Biochemist: The target is a phosphoesterase from Clostridiaceae.

Target sequence: MERYVLVCTIGGNALKFHEKLRNDVCYKFKKRKAKLPAHFTIKAPFETDKIEDMLKVLQEFQKNNHKTQIKIQEYGKFRKDVIYMNVKVSPEAKKTHDELIDELSKIPWINFKSNEGKNKVFHCTIVSKRIQDKFKEIWDYVNKYPCDFDEYFDNISLYMWNKNTWILLKRYDLK

Starting minibinder sequence: QELTEAEQKVDMAMDDILEFYGPLLNLVDPEIDKKLDKAVYDFYKGRLSYEQLDSIFKELFKIQIN

The predicted pose of the binder on its target:
Amino acid sequence: MERYVLVCTIGGNALKFHEKLRNDVCYKFKKRKAKLPAHFTIKAPFETDKIEDMLKVLQEFQKNNHKTQIKIQEYGKFRKDVIYMNVKVSPEAKKTHDELIDELSKIPWINFKSNEGKNKVFHCTIVSKRIQDKFKEIWDYVNKYPCDFDEYFDNISLYMWNKNTWILLKRYDLK
Amino acid sequence: QELTEAEQKVDMAMDDILEFYGPLLNLVDPEIDKKLDKAVYDFYKGRLSYEQLDSIFKELFKIQIN
Repeated sequence: MERYVLVCTIGGNALKFHEKLRNDVCYKFKKRKAKLPAHFTIKAPFETDKIEDMLKVLQEFQKNNHKTQIKIQEYGKFRKDVIYMNVKVSPEAKKTHDELIDELSKIPWINFKSNEGKNKVFHCTIVSKRIQDKFKEIWDYVNKYPCDFDEYFDNISLYMWNKNTWILLKRYDLK
Repeated sequence: QELTEAEQKVDMAMDDILEFYGPLLNLVDPEIDKKLDKAVYDFYKGRLSYEQLDSIFKELFKIQIN
């Protein structure tokens, strides 16, 4: 029984910007960095002893799908708990994502709650958890640095939890 | 700053909560916001289990799960 998460990692200039901003914010405000690189989540963390069922789905999905456009544009928040870069999926990226959710949902042991599937808010977290005490200061600081990038939904990356961090188990690039 | 093993488990559980309830958190009124501040604070202090926090969230949002 292992713990996994399925994401799209964000590349290009948005990745470089995210790394710099996250490191700066976490250092300045004494907050912990997340263990994953810049990403948006496709399937929230789950536990299984049957990960091969997912690997088969992802391999087949990779063969039949191409990368699609996203914009990383502006900041958002979840109350006082999360600050993120907004991920604006193109209609094509949304379709690809939703088809992947459909294929994953065929796996007998997988469970999508209604808010994590096709109705999710796509976001790329900068800082989260234990930030309520300094939330306004962090929010104001982050908003000094404009966020506007053209990037791609070009990968499906499976991470496995190992001891105290996420390790990349397999990356499936989309054509 | 190192987190203890217990604190790491709390933070992992909070990640799960935020993945499922995050968007709903922006729709709360001031009274619910105060209750969330207390619940989140208590959870980070280790005073609540995951199940207790999840139950509080479900009650506060009158959860519609389809």

Structural biologist: All the structures and effects we discuss are computed predictions, not measurements, and real binding may differ.

Biochemist: What happens with P23Y/L36D?

Structural biologist: The binder's Pro23, in helix 1, rests against target Phe78 and Val121, and its Leu36, in helix 2, against target Arg79. This variant is expected to be a far weaker binder than the start, and it cannot be placed reliably on the target. Tyrosine may be too bulky, or aspartate may spoil a nonpolar contact, but their effects can't be separated.

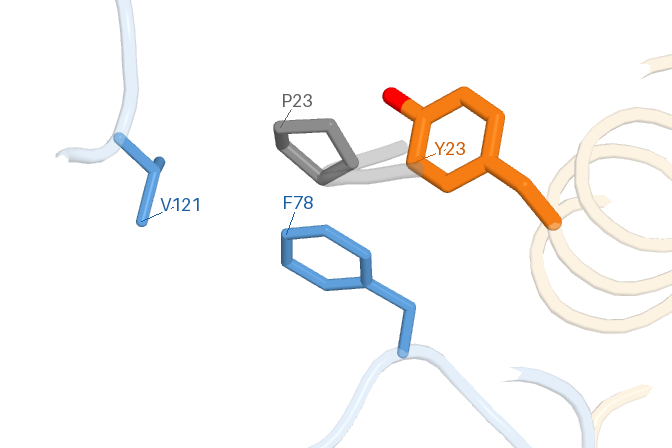
P23Y is laid onto the starting pose beside target Phe78 and Val121, with the old side chain gray, the new one orange and target residues blue. In every panel, a dashed line is a polar contact in that particular model; a bond that most other predictions lack is treated as absent in the text.

Biochemist: And N26D?

Structural biologist: Asn26, in binder helix 1, hydrogen bonds to the target backbone at Lys77 and Arg79. Here too, a much weaker binder is expected. Aspartate keeps the Arg79 bond and trades the other for a salt bridge with Lys77. Unlike an amide, a carboxylate cannot donate a hydrogen bond and is costly to take out of water, which may outweigh the new charge pair.

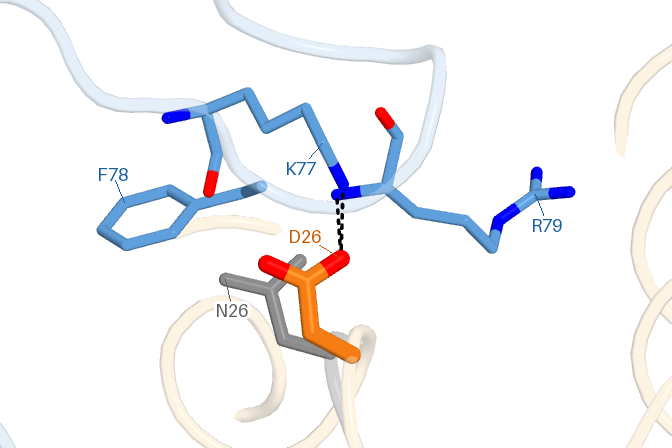
N26D is shown with target Lys77, Phe78 and Arg79.

Biochemist: How does Q1M/D11I fare?

Structural biologist: The binder's Gln1 makes a backbone hydrogen bond with target Arg32, while its Asp11, in helix 1, touches target Lys129 and forms a salt bridge with Arg130. The variant is expected to be a weaker binder. Met1 only grazes Arg32, and Ile11 still meets Lys129 but cannot pair with Arg130. Losing those polar links is a plausible cause, though contacts also shift elsewhere.

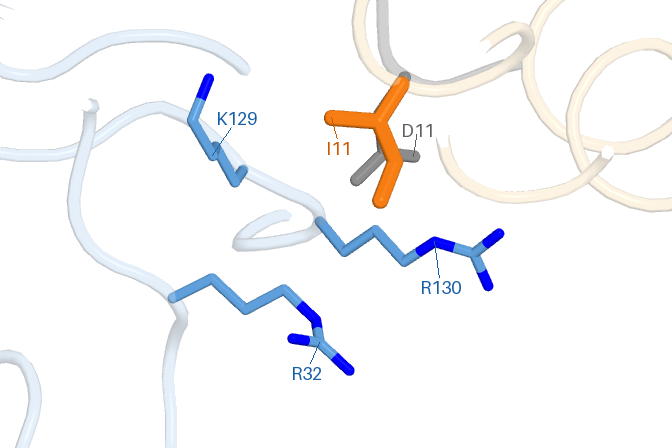
D11I appears with target Arg32, Lys129 and Arg130.

Biochemist: What about G22L/Y50F?

Structural biologist: Gly22 in binder helix 1 and Tyr50 in helix 3 have only marginal contact, with target Phe78 and Lys113 respectively. The prediction is a weaker binder. Leu22 now leans on Phe78, but the binder's Pro23 loses that ring, and Phe50 has no consistent partner. Leucine may displace its neighbor, or the tyrosine hydroxyl may be missed.

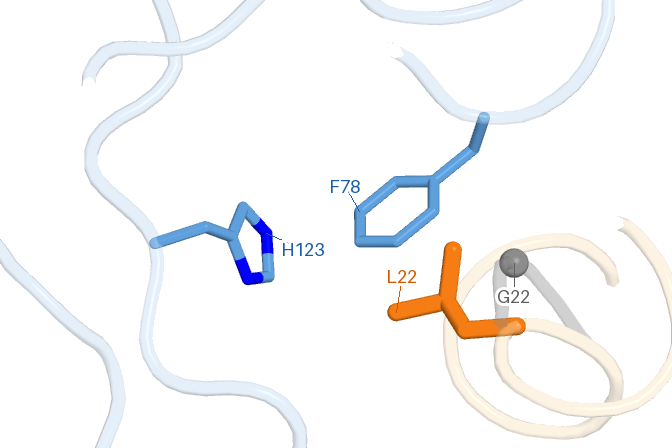
G22L is drawn beside target Phe78 and His123.

Biochemist: What does F20E do?

Structural biologist: Phe20, in binder helix 1, lies against target Ala44, Lys113 and Glu116. This variant is expected to be a stronger binder, so it replaces the start as the incumbent, the design we build on and compare against. Glu20 stays against Lys113, forms a salt bridge with it and makes a backbone hydrogen bond with target Asn115. This polar loop probably suits a flexible acid better than an aromatic ring.

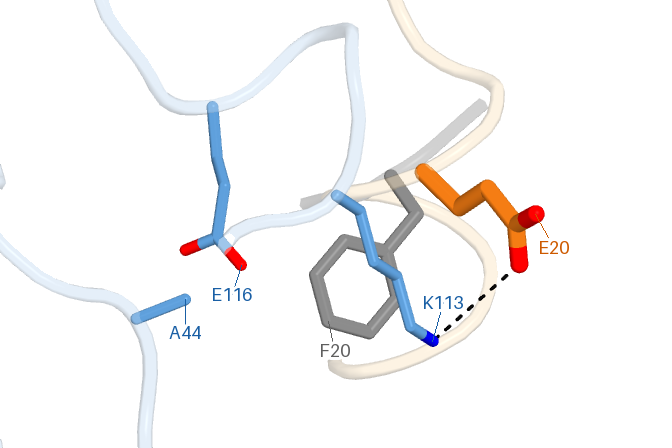
F20E is shown with target Ala44, Lys113 and Glu116.

Biochemist: With Glu20 in place, what comes of Q8N?

Structural biologist: Gln8, in binder helix 1, just brushes target Lys163 and Asn164. Predicted binding is about the same, so the change is not kept. Asn8 hydrogen bonds to Asn164, but the binder's Leu18 loses target Val82 and its Glu20 loses the salt bridge, perhaps canceling the gain.

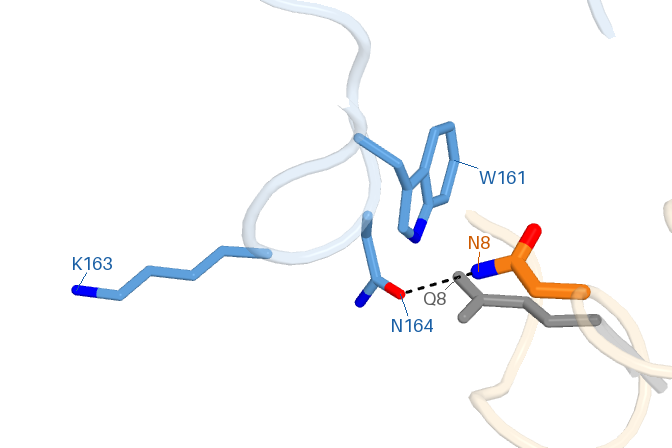
Q8N appears with target Trp161, Lys163 and Asn164.

Biochemist: And E2D/V10W?

Structural biologist: Glu2, in the binder's opening loop, has a backbone hydrogen bond with target Arg32, and Val10, in helix 1, hardly reaches target Arg130. A far weaker binder than the incumbent is expected. Asp2 bonds to target Asn164 instead, while Trp10 remains peripheral. The loop may be pulled out of place or the tryptophan poorly accommodated, but the contacts don't explain so large a drop.

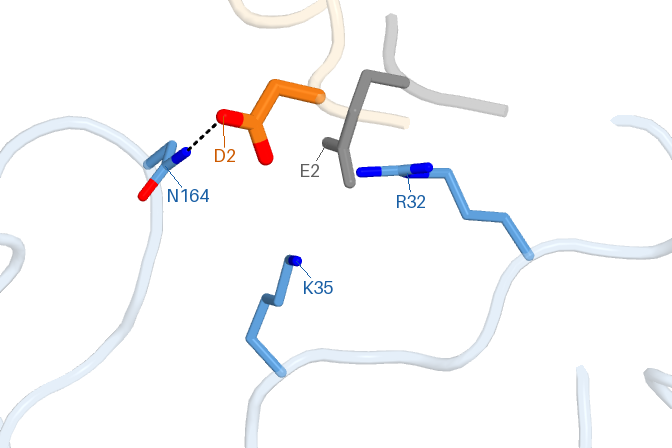
E2D is drawn with target Arg32, Lys35 and Asn164.

Biochemist: Does M12Q make a difference?

Structural biologist: Met12, in binder helix 1, sits against target Arg3. The variant is expected to be a comparable binder, and the incumbent stays. Glutamine makes the same contact, so a side chain of similar length seems to suffice.

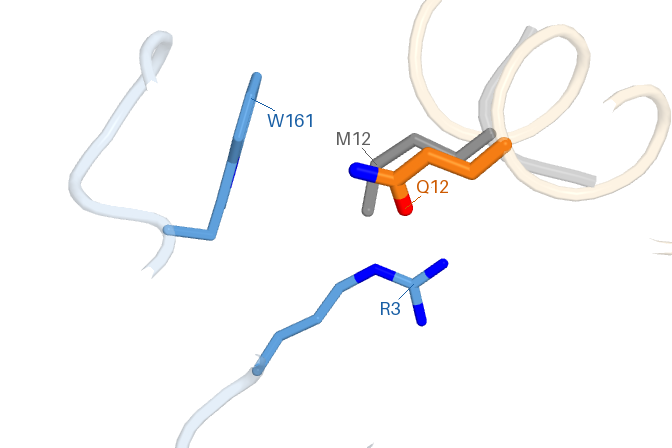
M12Q is shown beside target Arg3 and Trp161.

Biochemist: What about D33T?

Structural biologist: Asp33, in binder helix 2, forms salt bridges with target Lys80 and Arg79. With threonine there, the design is expected to be a weaker binder. Thr33 has lost the bridges and scarcely meets Arg79. Since this change comes alone, it is good evidence that this basic loop favors an acidic partner.

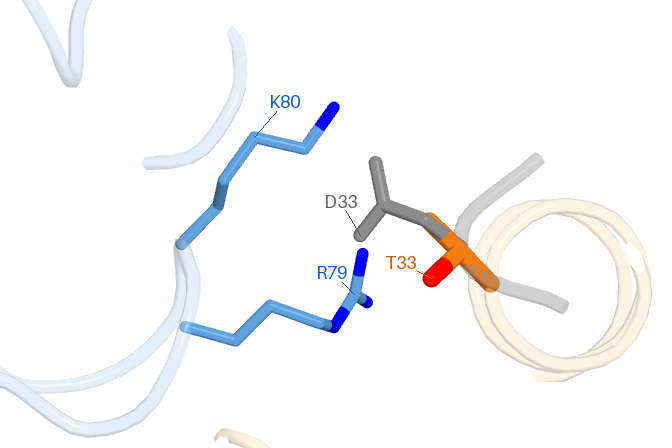
D33T appears with target Arg79 and Lys80.

Biochemist: How does L3R/V10I compare?

Structural biologist: Leu3, in the binder's opening loop, lies along target Arg32, and Val10 is at the fringe of target Arg130. Expected binding is essentially unchanged, and neither change is kept. Arg3 of the binder maintains the Arg32 contact despite their like charges, and Ile10 stays marginal. Perhaps water around the loop softens the repulsion.

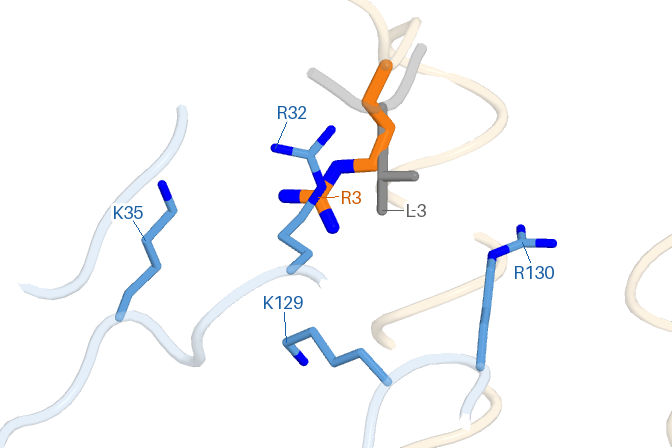
L3R is drawn with target Arg32, Lys35, Lys129 and Arg130.

Biochemist: And Q1H/Y44E?

Structural biologist: The binder's Gln1 has its backbone bond to target Arg32. Its Tyr44, in helix 2, lies across target Lys129 and Arg130 and hydrogen bonds to the Arg130 backbone. This pair is expected to give a weaker binder. His1 nearly loses Arg32, and Glu44 touches only Arg130, with no hydrogen bond or salt bridge. The ring and hydroxyl may be worth more here than a negative charge, although His1 could share the blame.

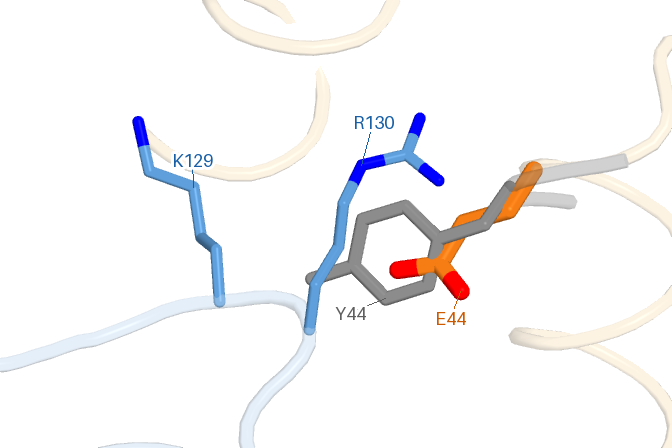
Y44E is shown with target Lys129 and Arg130.

Biochemist: What happens with L18Y?

Structural biologist: Leu18, in binder helix 1, contacts target Asp81 and Val82. The variant is expected to be neither a stronger nor a weaker binder, so leucine stays. Tyrosine keeps those contacts, reaches target Ser128 and hydrogen bonds to Asp81 and Gln132. However, the binder's Met14 and Asp15 no longer rest against target Lys129, and its Asp11 switches from target Arg130 to Arg32. The local gains seem to be paid for nearby.

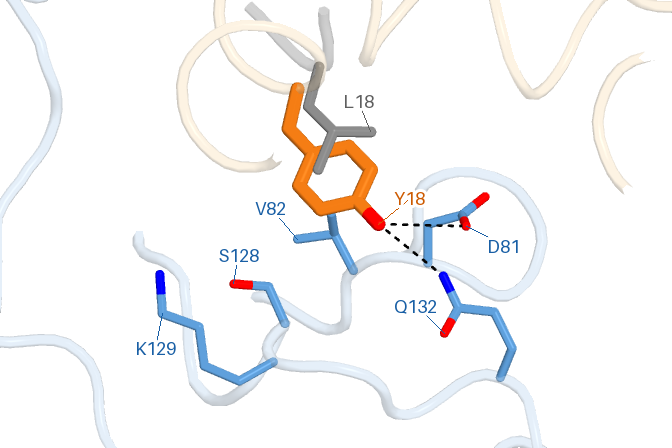
L18Y appears among target Asp81, Val82, Ser128, Lys129 and Gln132.

Biochemist: What about Q1D?

Structural biologist: The binder's Gln1 holds target Arg32 through a backbone hydrogen bond. A binder of similar strength is expected, leaving the incumbent in place. Asp1 makes the same bond, which evidently does not require glutamine.

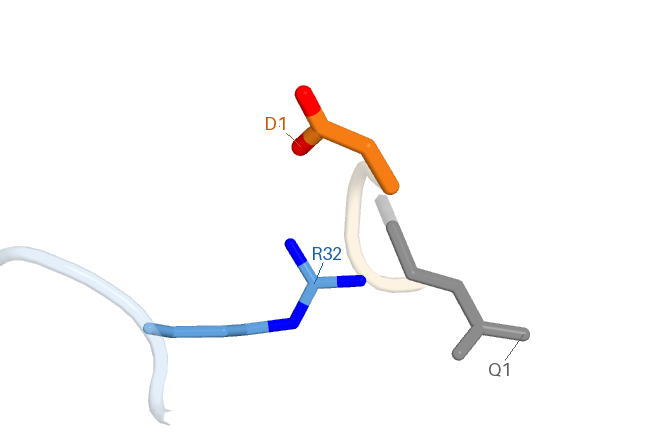
Q1D is drawn beside target Arg32.

Biochemist: How does D15Y/D33Y fare?

Structural biologist: Asp15, in binder helix 1, nestles against target Lys129 in a salt bridge, while binder Asp33 pairs with target Arg79 and Lys80. The variant is expected to be a much weaker binder. No reliable bound arrangement emerges, so the new contacts are unknown. Removing charge pairs at separate basic patches while adding bulk is the likely cause.

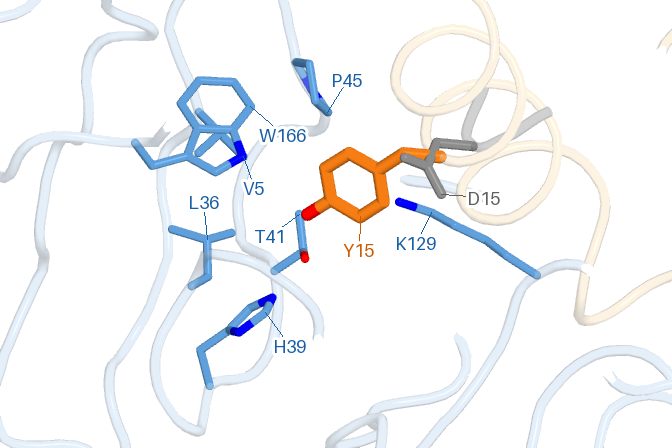
D15Y is shown with target Val5, Leu36, His39, Thr41, Pro45, Lys129 and Trp166.

Biochemist: And Q1W/D11Q?

Structural biologist: In the incumbent, Gln1 bonds to target Arg32, and Asp11 touches target Lys129 and pairs with Arg130. A weaker binder is the expectation. Trp1 keeps the backbone bond and adds contact with target Lys31 and Arg32, whereas Gln11 retains Lys129 but has no salt bridge. That echoes Q1M/D11I and points to the charge at position 11, though neither variant isolates it.

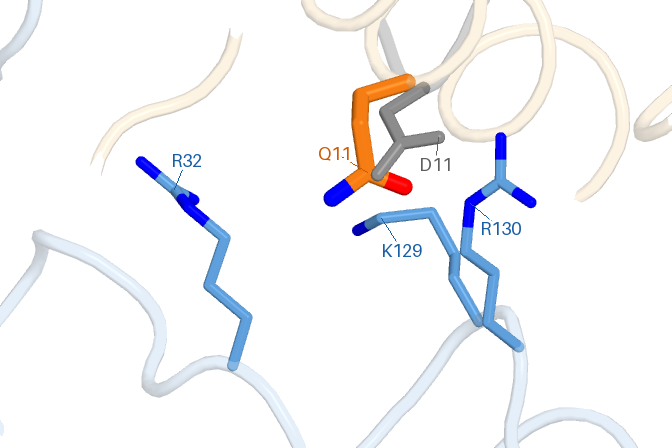
D11Q appears with target Arg32, Lys129 and Arg130.

Biochemist: What does N26D do now that the binder carries Glu20?

Structural biologist: The binder's Asn26 still bonds to the target backbone at Lys77 and Arg79. The variant is again expected to be a weaker binder, though by less than before. Asp26 makes the same trade for a Lys77 salt bridge, and Glu20 loses its bridge to target Lys113. A drop in both backgrounds suggests that position 26 disfavors a negative charge.

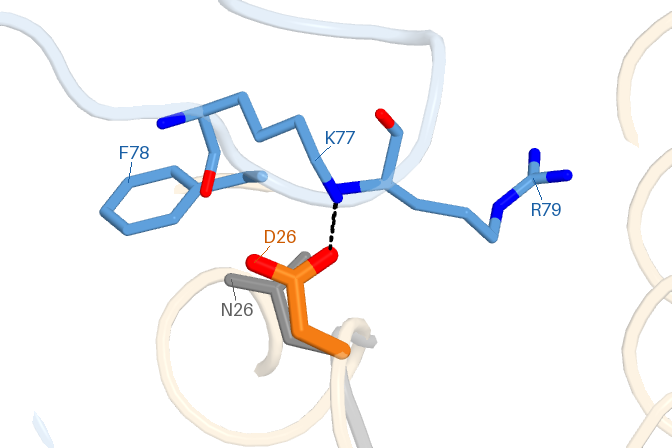
N26D is drawn with target Lys77, Phe78 and Arg79.

Biochemist: What about N26Q/V40I?

Structural biologist: The binder's Asn26 has those same backbone bonds, and its Val40, in helix 2, touches target Gln132. This variant is expected to be a stronger binder and becomes the incumbent. Gln26 gives up the old bonds, settles against target Phe78 and Val121, and hydrogen bonds to target Tyr84. The binder's Leu25 gains contact with Phe78 and a backbone-to-backbone bond with Arg79, which binder Val28 now also touches. Ile40 only skims target Arg79, Asp81 and Gln132. The longer neutral amide looks like the main contributor, but without either change alone, the credit belongs to the pair.

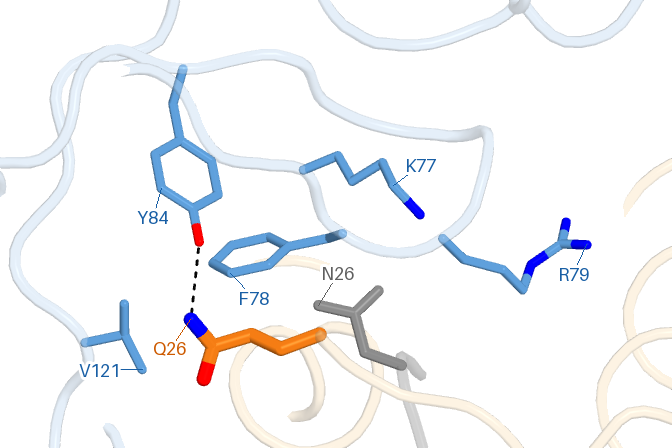
N26Q is shown with target Lys77, Phe78, Arg79, Tyr84 and Val121.

Biochemist: And L3V on that incumbent?

Structural biologist: The binder's Leu3 lies along target Arg32. No real difference in binding is predicted, so leucine is retained. Valine keeps the contact, and binder Glu7 gains a salt bridge with Arg32 to no evident benefit. As with arginine earlier, the position seems tolerant.

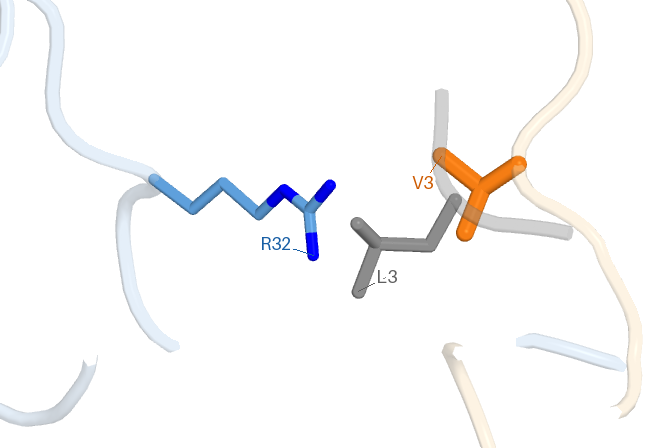
L3V appears beside target Arg32.

Biochemist: Which design comes out best overall?

Structural biologist: The one carrying F20E/N26Q/V40I. It is expected to be a far stronger binder than the start, and its interface is predicted with confidence.

Final sequence: QELTEAEQKVDMAMDDILEEYGPLLQLVDPEIDKKLDKAIYDFYKGRLSYEQLDSIFKELFKIQIN

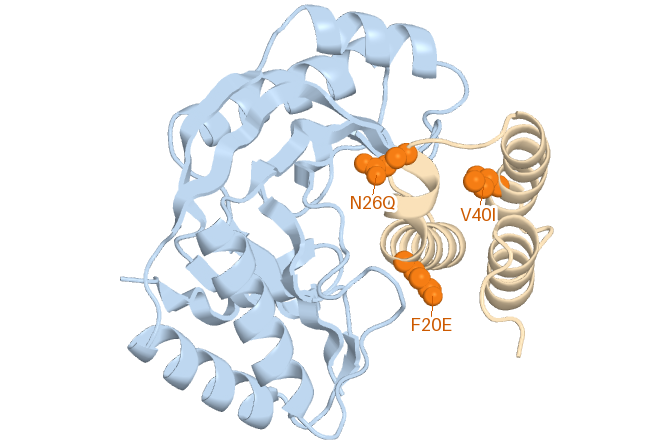
The whole final complex is shown with the target pale blue, the binder pale orange and the side chains that differ from the start as orange spheres.

Biochemist: So what does this target want from a binder?

Structural biologist: The predictions favor acids facing its basic side chains: binder Asp11 and Asp15 at target Arg130 and Lys129, and binder Asp33 at target Arg79 and Lys80. Binder Asp37 joins that last patch and Asp16 pairs with target Arg3, though neither is varied. Glutamate is preferred to phenylalanine at binder position 20. Its salt bridge comes and goes and is absent from the final design, so a polar fit to the target loop around Lys113 and Asn115 may matter more.

Around target Phe78, Tyr84 and Val121, the predictions favor uncharged binder residues: Pro23, Leu25 and Gln26, the last assessed only alongside Ile40. They also support keeping binder Leu36 against target Arg79 and binder Tyr44 across target Lys129 and Arg130, on the evidence of paired changes. Binder positions 1, 3, 8, 12 and 18 accept some substitutions without a predicted gain.

What they disfavor is aspartate at binder position 26, neutral replacements for the salt-bridging aspartates and, less certainly, large side chains at positions 10, 22 and 23. A nearby lysine or arginine is not reason enough to add an acid, and a new contact is expected to help little if it costs as much elsewhere.